The binder, a 63-residue minibinder of three helices, covered a largely helical face of a HEAT repeat domain-containing protein from a candidate division KSB1 bacterium. That surface mixed aromatic and aliphatic side chains with scattered polar and charged ones.

Target sequence: MKKNNWRFVFAAIVLLGLFPLHGQATQRSAASVVKEPRKLSTVLRNYNNCLRAEVEGVVESAIFHTIILRLKAPQEDYSKLIAELQRLSFAAGNPRLRYQAFLGATLLANAEQFLDAGQSEHLQTFTDDRRVEFFAEIATLLENQFADL

Starting binder: MFMKLIFKVFQNEADEKEFEELLKVFDKLIEKAKGKNPDILFMLEMMKEFVTEKYEEYKKKKK

A model of the two together, with the target as the first chain:
Amino acid sequence: MKKNNWRFVFAAIVLLGLFPLHGQATQRSAASVVKEPRKLSTVLRNYNNCLRAEVEGVVESAIFHTIILRLKAPQEDYSKLIAELQRLSFAAGNPRLRYQAFLGATLLANAEQFLDAGQSEHLQTFTDDRRVEFFAEIATLLENQFADL
Amino acid sequence: MFMKLIFKVFQNEADEKEFEELLKVFDKLIEKAKGKNPDILFMLEMMKEFVTEKYEEYKKKKK
Repeated sequence: MKKNNWRFVFAAIVLLGLFPLHGQATQRSAASVVKEPRKLSTVLRNYNNCLRAEVEGVVESAIFHTIILRLKAPQEDYSKLIAELQRLSFAAGNPRLRYQAFLGATLLANAEQFLDAGQSEHLQTFTDDRRVEFFAEIATLLENQFADL
Repeated sequence: MFMKLIFKVFQNEADEKEFEELLKVFDKLIEKAKGKNPDILFMLEMMKEFVTEKYEEYKKKKK
């Protein structure tokens, strides 16, 4: 892959973290690392592993659930998931997974600039058994956004 | 139309003419976004870069 544009774009998104000057401050009492047993970090790690699975159904489901998580918990760090979706959009053998991963990477990186609250809430109503309609809806929202320019 | 071309790109079914058309549409959309909705410029440029990379793959497979 070319080294400049989308690596730069990806890095810019990740590096726009709103708390850079206090990253050390979240560890002010460095002796105390609070481990919450149901932290979203575990869920994020599990989805990342699922995106690398050999079973295509597992990967497809993980793309869907990763997008839903991004919409429900936008404050988390999605940089690793975006990178994995990027990889899938180029490397997956299944053309459906390539397209879905492309949509997923786009949405994870740009949801706040692209979706209003109603659109986000609408997408969150989908369930995993409606994945075909879900990705078609995302494509429709993108088409409509660009038609309005 | 626009998303249909993107779909073909990731299906590996786009030809040179379709890649060129899609990239021209991206350029037009990017210019329009600068004047009307700069918040989506990052998204458009990211999407264009994905398509550009697919086009480079396509060209490598051509003689």

The binder's first helix ran from the target's Glu143 past Phe102 to Arg98. Its second met Phe146 and Leu149, and its third stretched from Gln113 to Phe90, also touching the target's N-terminal segment. All structures and outcomes here were computed, and none was measured in an assay.

## Asn12Ser and Lys36Val

The predicted affinity of the Asn12Ser, Lys36Val variant was about the same as the starting design's. Both positions lay in binder loops. Ser12 made a hydrogen bond to the target's Arg98, which asparagine had only brushed, while Val36 gave up a faint contact with Leu149. The starting design remained the running best.

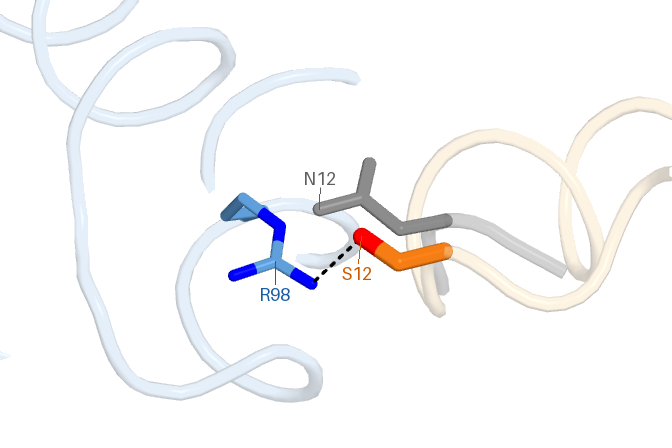
Asn12Ser beside the target's Arg98, with the old side chain gray, the new one orange and target residues blue. Dashes in these pictures mark polar contacts in a single prediction; some don't hold up in repeat predictions, and the text doesn't count them.

## Leu29Phe

The Leu29Phe form was predicted to grip the target far less tightly. Leu29, in the second helix, had rested against the target's Phe146 and Leu149. The variant could not be placed with confidence, so its contacts were unknown, but a rigid ring may have been too bulky for that space.

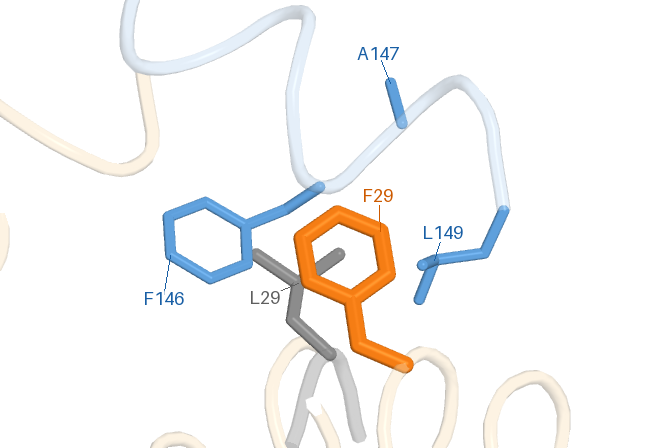
Leu29Phe with the target's Phe146, Ala147 and Leu149.

## Phe7Gln

For Phe7Gln, the computed verdict was an improved binder, and it became the running best. This first-helix position lay against the target's Tyr99 both before and after, while binder Ala33 lost its contact with Leu149. The contacts did not explain the gain, though a polar amide may suit a partly exposed site beside tyrosine.

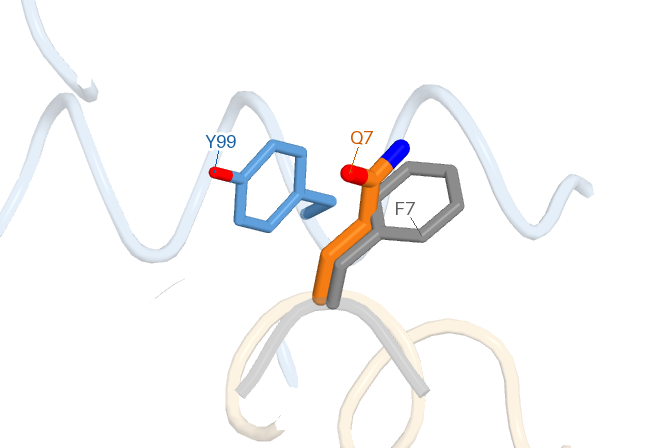
Phe7Gln next to the target's Tyr99.

## Met46Val and Lys54Leu

With Met46Val and Lys54Leu in the third helix, the binder was expected to bind much worse. Met46 had reached target residues including Ala105 and Ala109, whereas the shorter valine made no lasting contact. Leu54 removed a positive charge near Arg98 but lost the contact with Phe90. Lost packing at either position could have been responsible.

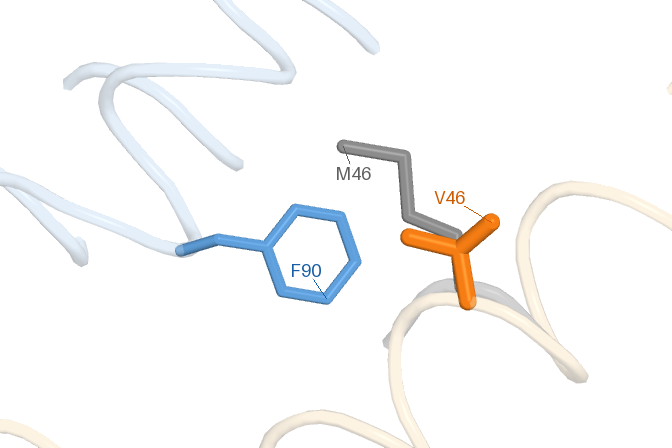
Met46Val and the target's Phe90, with the old binder laid onto the new pose.

## Phe10Leu

Predicted binding for Phe10Leu fell far below that of the running best. The first helix's Phe10 had nestled among the target's Ser89, Arg98, Tyr99 and Phe102. Leucine kept the backbone hydrogen bond to Arg98 and three of those neighbors, but missed Ser89. Hydrophobicity alone seemed insufficient here, probably because the site needed a broad, flat ring.

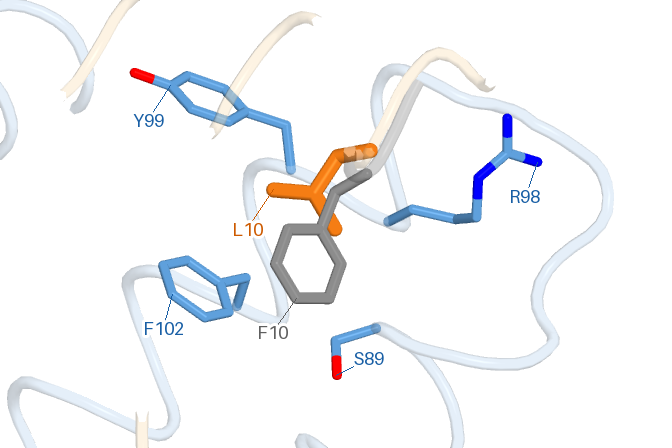
Phe10Leu among the target's Ser89, Arg98, Tyr99 and Phe102.

## Met43Leu, Glu45Met and Glu49Phe

Judged against the running best, the Met43Leu, Glu45Met, Glu49Phe variant had a looser modelled hold. All three lay in the third helix. Leu43 retained most of methionine's partners but lost the target's Thr106. Met45 found no stable partner, and Phe49 traded Trp6 for Ala11. Leucine's shorter reach was one possible cause.

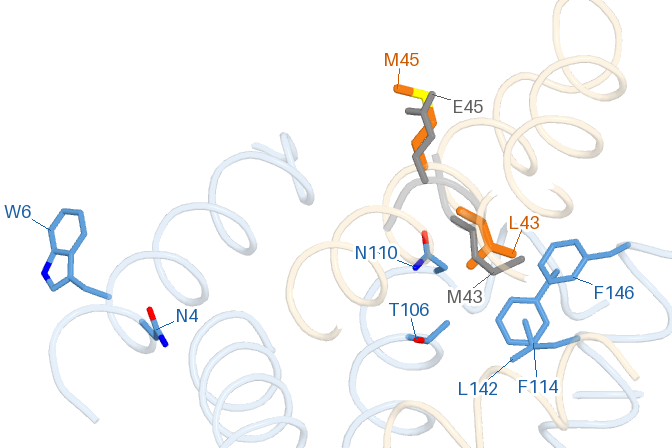
Met43Leu and Glu45Met with the target's Trp6, Thr106, Asn110, Phe114, Leu142 and Phe146.

## Phe10Trp and Glu45Gly

The predicted affinity of the Phe10Trp, Glu45Gly variant decreased sharply. Tryptophan hydrogen-bonded to the target's Ser89 backbone and reached Phe90, but left Phe102. The binder shifted, and its Met43 lost Asn110 and Leu142. The larger ring may have displaced it, although glycine, replacing a glutamate that had only grazed Trp6, could also have weakened the third helix.

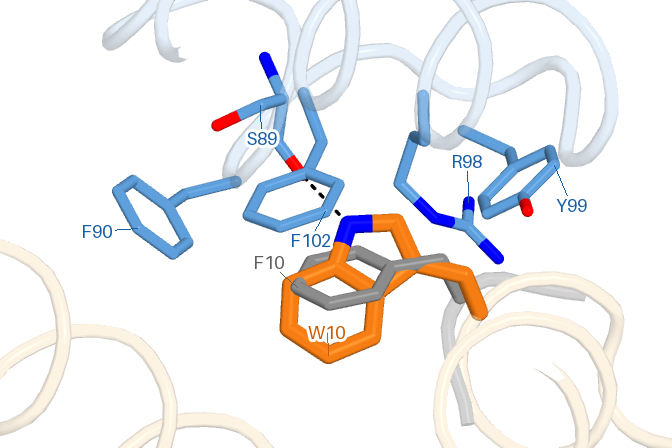
Phe10Trp with the target's Ser89, Phe90, Arg98, Tyr99 and Phe102.

## Met43Tyr, Glu49Arg and Glu53Gln

The form carrying Met43Tyr, Glu49Arg and Glu53Gln was predicted to grip far less tightly. Tyr43 hydrogen-bonded to the target's Thr106 and lay against Phe102 and Ala105, abandoning Asn110, Phe114, Leu142 and Phe146. Positions 49 and 53 lost Trp6 and Phe90, respectively. The new hydrogen bonds apparently could not offset so much lost packing.

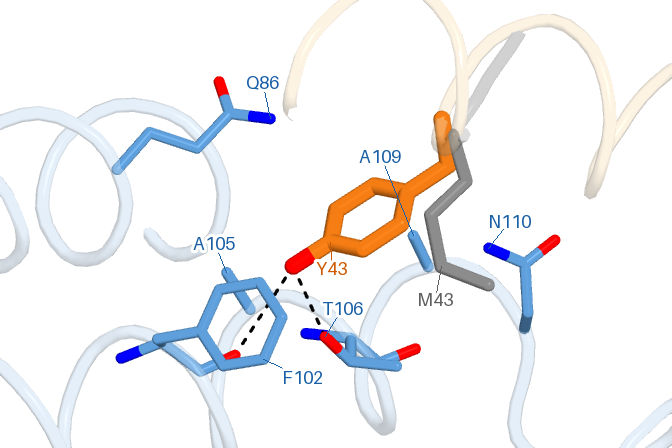
Met43Tyr near the target's Phe102, Ala105 and Thr106, with the old binder laid onto the new pose.

## Phe2His and Gln7Val

For Phe2His with Gln7Val, the computed verdict was a severely impaired binder, with no reliable placement on the target. Phe2 had covered the target's Phe146, and Gln7 had met Tyr99. Histidine is more polar than phenylalanine and valine is less suited to a helix than glutamine, so either could have unsettled the first helix.

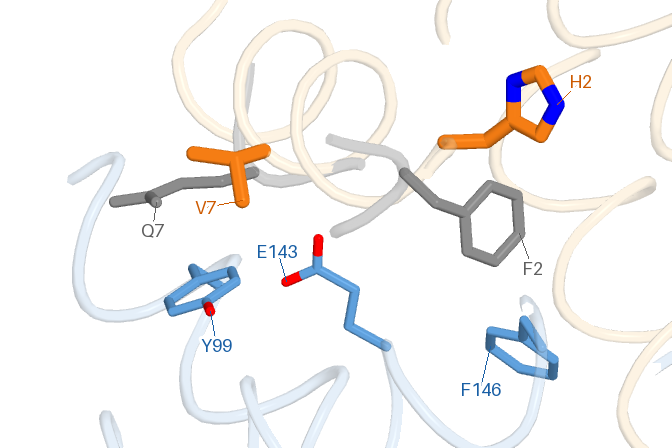
Phe2His and Gln7Val with the target's Tyr99, Glu143 and Phe146.

## Lys32Glu, Ile40Val and Leu44Lys

With Lys32Glu, Ile40Val and Leu44Lys, the binder was expected to bind much worse, and its position was uncertain. The original residues, from the second and third helices, had together enclosed the target's Phe146 and Leu149. Putting a charged lysine where Leu44 had touched Phe146 looked costly, but that replacement was not tested alone.

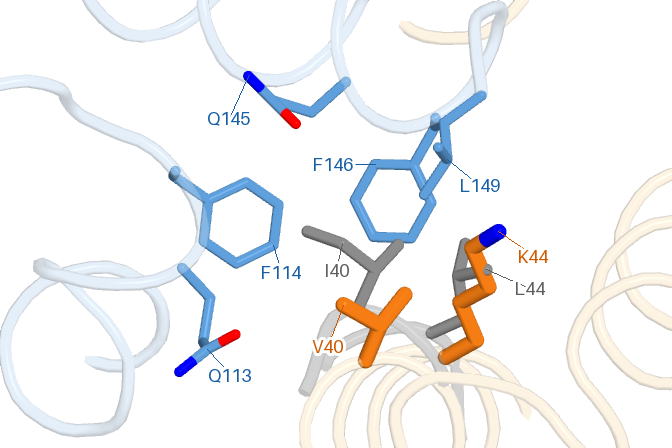
Ile40Val and Leu44Lys with the target's Gln113, Phe114, Gln145, Phe146 and Leu149.

## Phe10Tyr, Leu29Gln and Glu53Leu

Predicted binding for Phe10Tyr, Leu29Gln and Glu53Leu together was far weaker than for the running best. Tyr10 kept all of phenylalanine's partners, and Leu53 still met the target's Phe90. Gln29 exchanged packing against Phe146 for a hydrogen bond to its backbone. That exchange, or burial of the tyrosine hydroxyl, might have accounted for the drop.

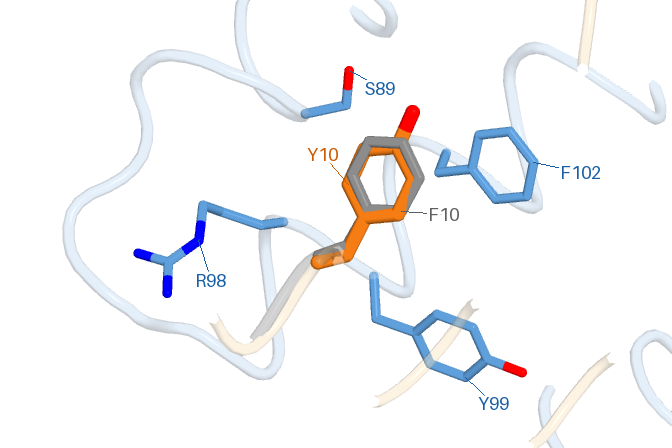
Phe10Tyr among the target's Ser89, Arg98, Tyr99 and Phe102.

## Phe2Met, Gln11Glu and Glu53Lys

Judged against the running best, the Phe2Met, Gln11Glu, Glu53Lys variant had a firmer modelled hold, and all three replacements were carried forward. Each kept its target partners: Glu143 and Phe146 for Met2, Pro95 and Arg98 for Glu11, and Phe90 for Lys53. Binder Met3 gained a contact with Phe146 as Met43 lost one. A negative charge near Arg98 may have helped, but no replacement could be credited individually.

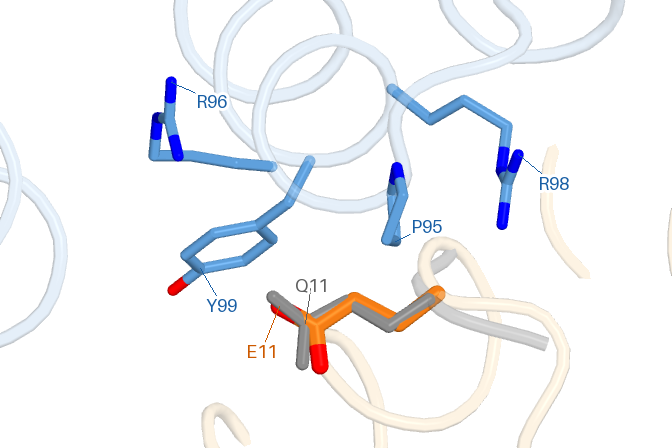
Gln11Glu near the target's Pro95, Arg96, Arg98 and Tyr99.

## Phe10Lys and Phe50Trp

The predicted affinity of the Phe10Lys, Phe50Trp variant decreased greatly, and no dependable pose emerged. Both phenylalanines had touched the target's Phe102, from the first and third helices. Lysine probably suited the aromatic site beside Arg98 poorly, and tryptophan may have crowded the space near Gln86.

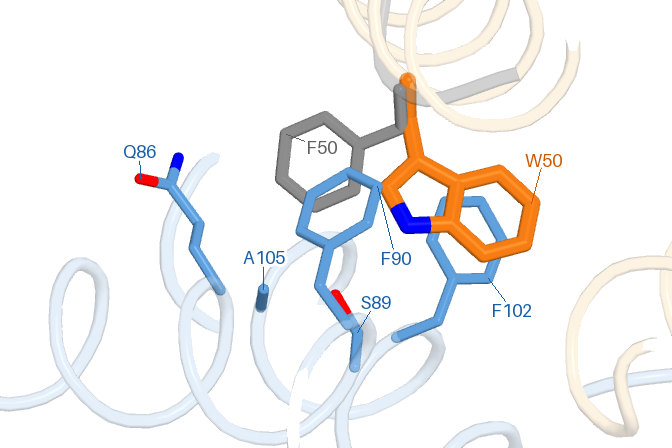
Phe50Trp near the target's Gln86, Phe90 and Phe102, with the variant laid onto the earlier design's pose.

## Met3Lys, Phe42Leu and Lys54Ala

The Met3Lys, Phe42Leu, Lys54Ala form was predicted to grip far less tightly. In the first helix, Lys3 hydrogen-bonded to the target's Thr140 but lost methionine's contacts with Leu142 and Phe146 and its backbone bond to Glu143. Leu42 gave up a marginal contact with Asn110, and Ala54 only grazed Phe90. The lost hydrophobic packing at position 3 seemed the likeliest cause.

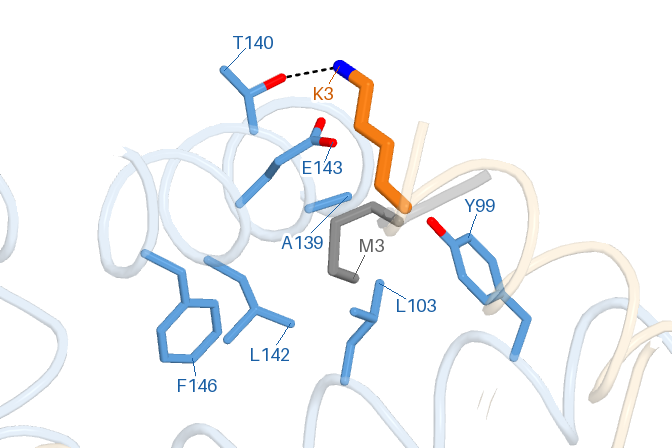
Met3Lys with the target's Ala139, Thr140, Leu142, Glu143 and Phe146.

## Ile40Val

For Ile40Val alone, the computed verdict was a roughly equivalent binder, and isoleucine stayed. Valine lost the target's Phe114 but kept Gln145 and Leu149. This tolerance suggested that Lys32Glu or Leu44Lys had mattered more in the earlier combination.

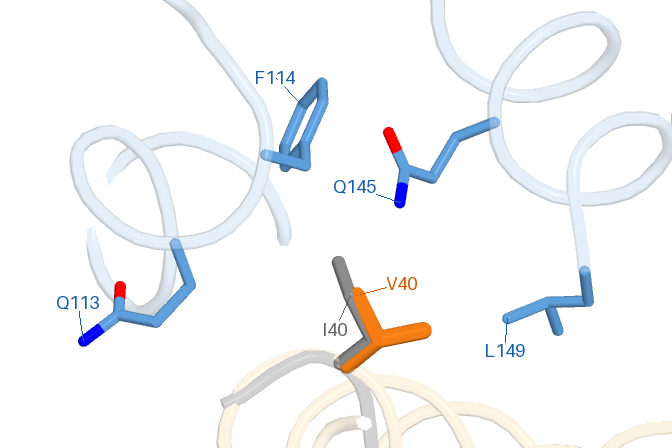
Ile40Val with the target's Gln113, Phe114, Gln145 and Leu149.

## Phe50Ser and Lys54Ala

With Phe50Ser and Lys54Ala, the binder was expected to bind better, and this variant became the running best. Ser50 still touched the target's Phe102 but no longer Gln86, and Ala54 removed the positive charge near Arg98. Binder Met43 regained Phe146, and Glu57 met Phe90. Less bulk and less repulsion may have let the third helix settle, though the two contributions could not be separated.

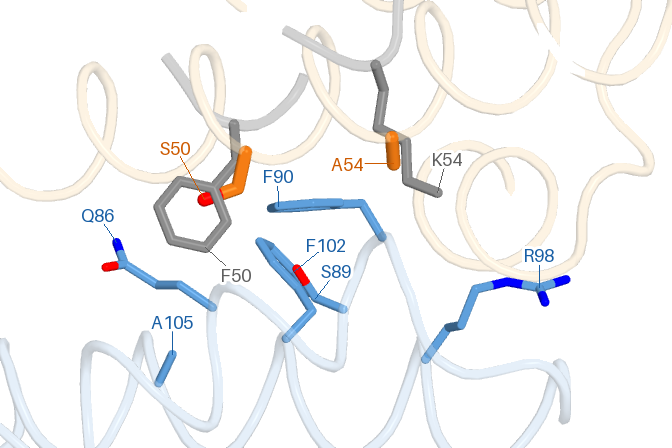
Phe50Ser and Lys54Ala with the target's Gln86, Ser89, Phe90, Arg98 and Phe102.

## Met3Gln, Ile6Phe and Ala54Asn

Predicted binding for Met3Gln, Ile6Phe and Ala54Asn together was much poorer than for the running best. Gln3 kept the target's Ala139 but lost Leu142, Phe6 stayed against Phe102, and Asn54 hydrogen-bonded to the Ser89 backbone. Binder Met43 lost Phe114 and Leu142. As with Met3Lys, a polar residue at position 3 accompanied poorer coverage of Leu142, although the larger Phe6 could also have interfered.

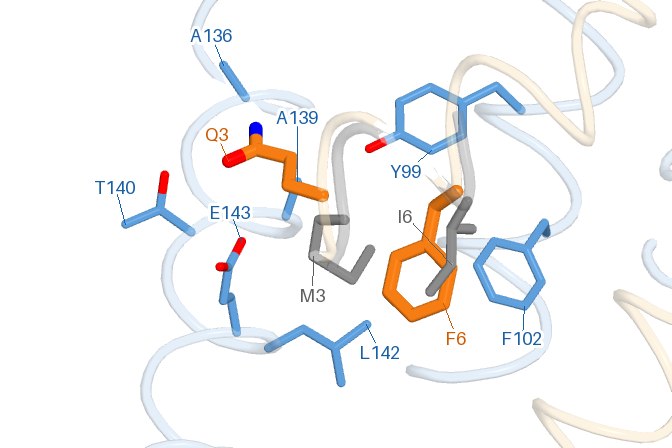
Met3Gln and Ile6Phe with the target's Phe102, Ala139, Leu142 and Glu143.

## Phe10Leu, Met46Arg and Lys53Val

Judged against the running best, the Phe10Leu, Met46Arg, Lys53Val variant had a far looser modelled hold. The binder shifted: Leu10 lost its packing against the target's Ser89 and Arg98, Arg46 left Ala105 and Ala109 for Gly17, and Val53 lost Phe90. Phe10Leu had already been costly alone, so the other two replacements were hard to judge.

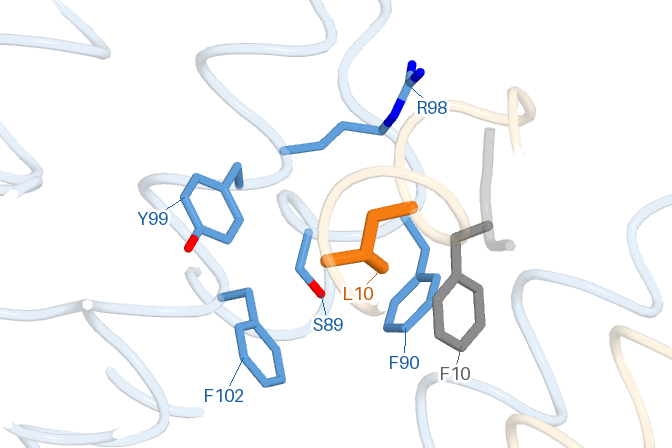
Phe10Leu with the target's Ser89, Phe90, Arg98, Tyr99 and Phe102, with the old binder laid onto the new pose.

## Glu11Lys, Leu29Val and Leu44Met

The predicted affinity of the Glu11Lys, Leu29Val, Leu44Met variant decreased. Lys11 added a contact with the target's Tyr99 but brought positive charge toward Arg98. Val29 no longer reached Phe146, while Met44 kept it and added Leu149. Either the charge reversal or the shorter side chain at position 29 may have outweighed those additions.

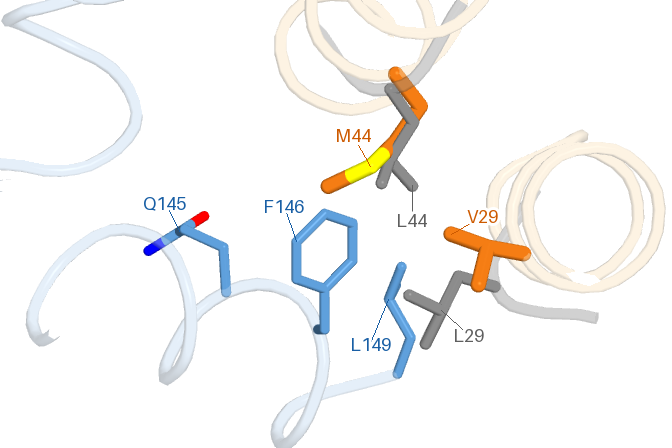
Leu44Met and Leu29Val with the target's Gln145, Phe146 and Leu149.

## What the target favored

The best design overall carried Phe2Met, Phe7Gln, Gln11Glu, Phe50Ser, Glu53Lys and Lys54Ala. It was predicted to bind far better than the starting design, with a confidently modelled interface.

Final binder: MMMKLIQKVFENEADEKEFEELLKVFDKLIEKAKGKNPDILFMLEMMKESVTKAYEEYKKKKK

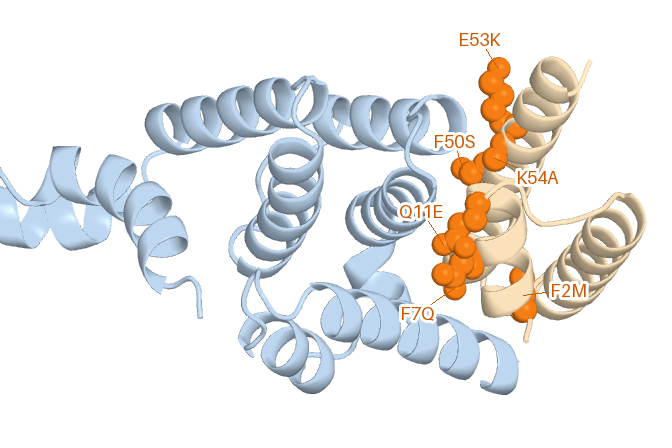
The final complex, with the target pale blue, the binder pale orange and the side chains that differ from the start as orange spheres.

The predictions favored phenylalanine at binder position 10, among the target's Ser89, Arg98, Tyr99 and Phe102. They also favored a nonpolar cover for the target's Leu142, Phe146 and Leu149, supplied by binder Met2, Met3, Leu29, Met43, Leu44 and isoleucine or valine at 40. Binder Ile6 and Met47 lay against Phe102, and Met46 reached Ala105 and Ala109. Phe10 and Leu29 had the clearest support, since single replacements at each were very costly, while most other preferences were inferred from combinations.

Along the edges, the predictions favored glutamine at binder position 7 and, as parts of combinations, glutamate at 11, lysine at 53 and small residues at 50 and 54. They argued against changing the ring at 10, adding bulk at 29, placing positive charge near the target's Arg98, and trading hydrophobic packing at 3, 29 or 43 for new hydrogen bonds.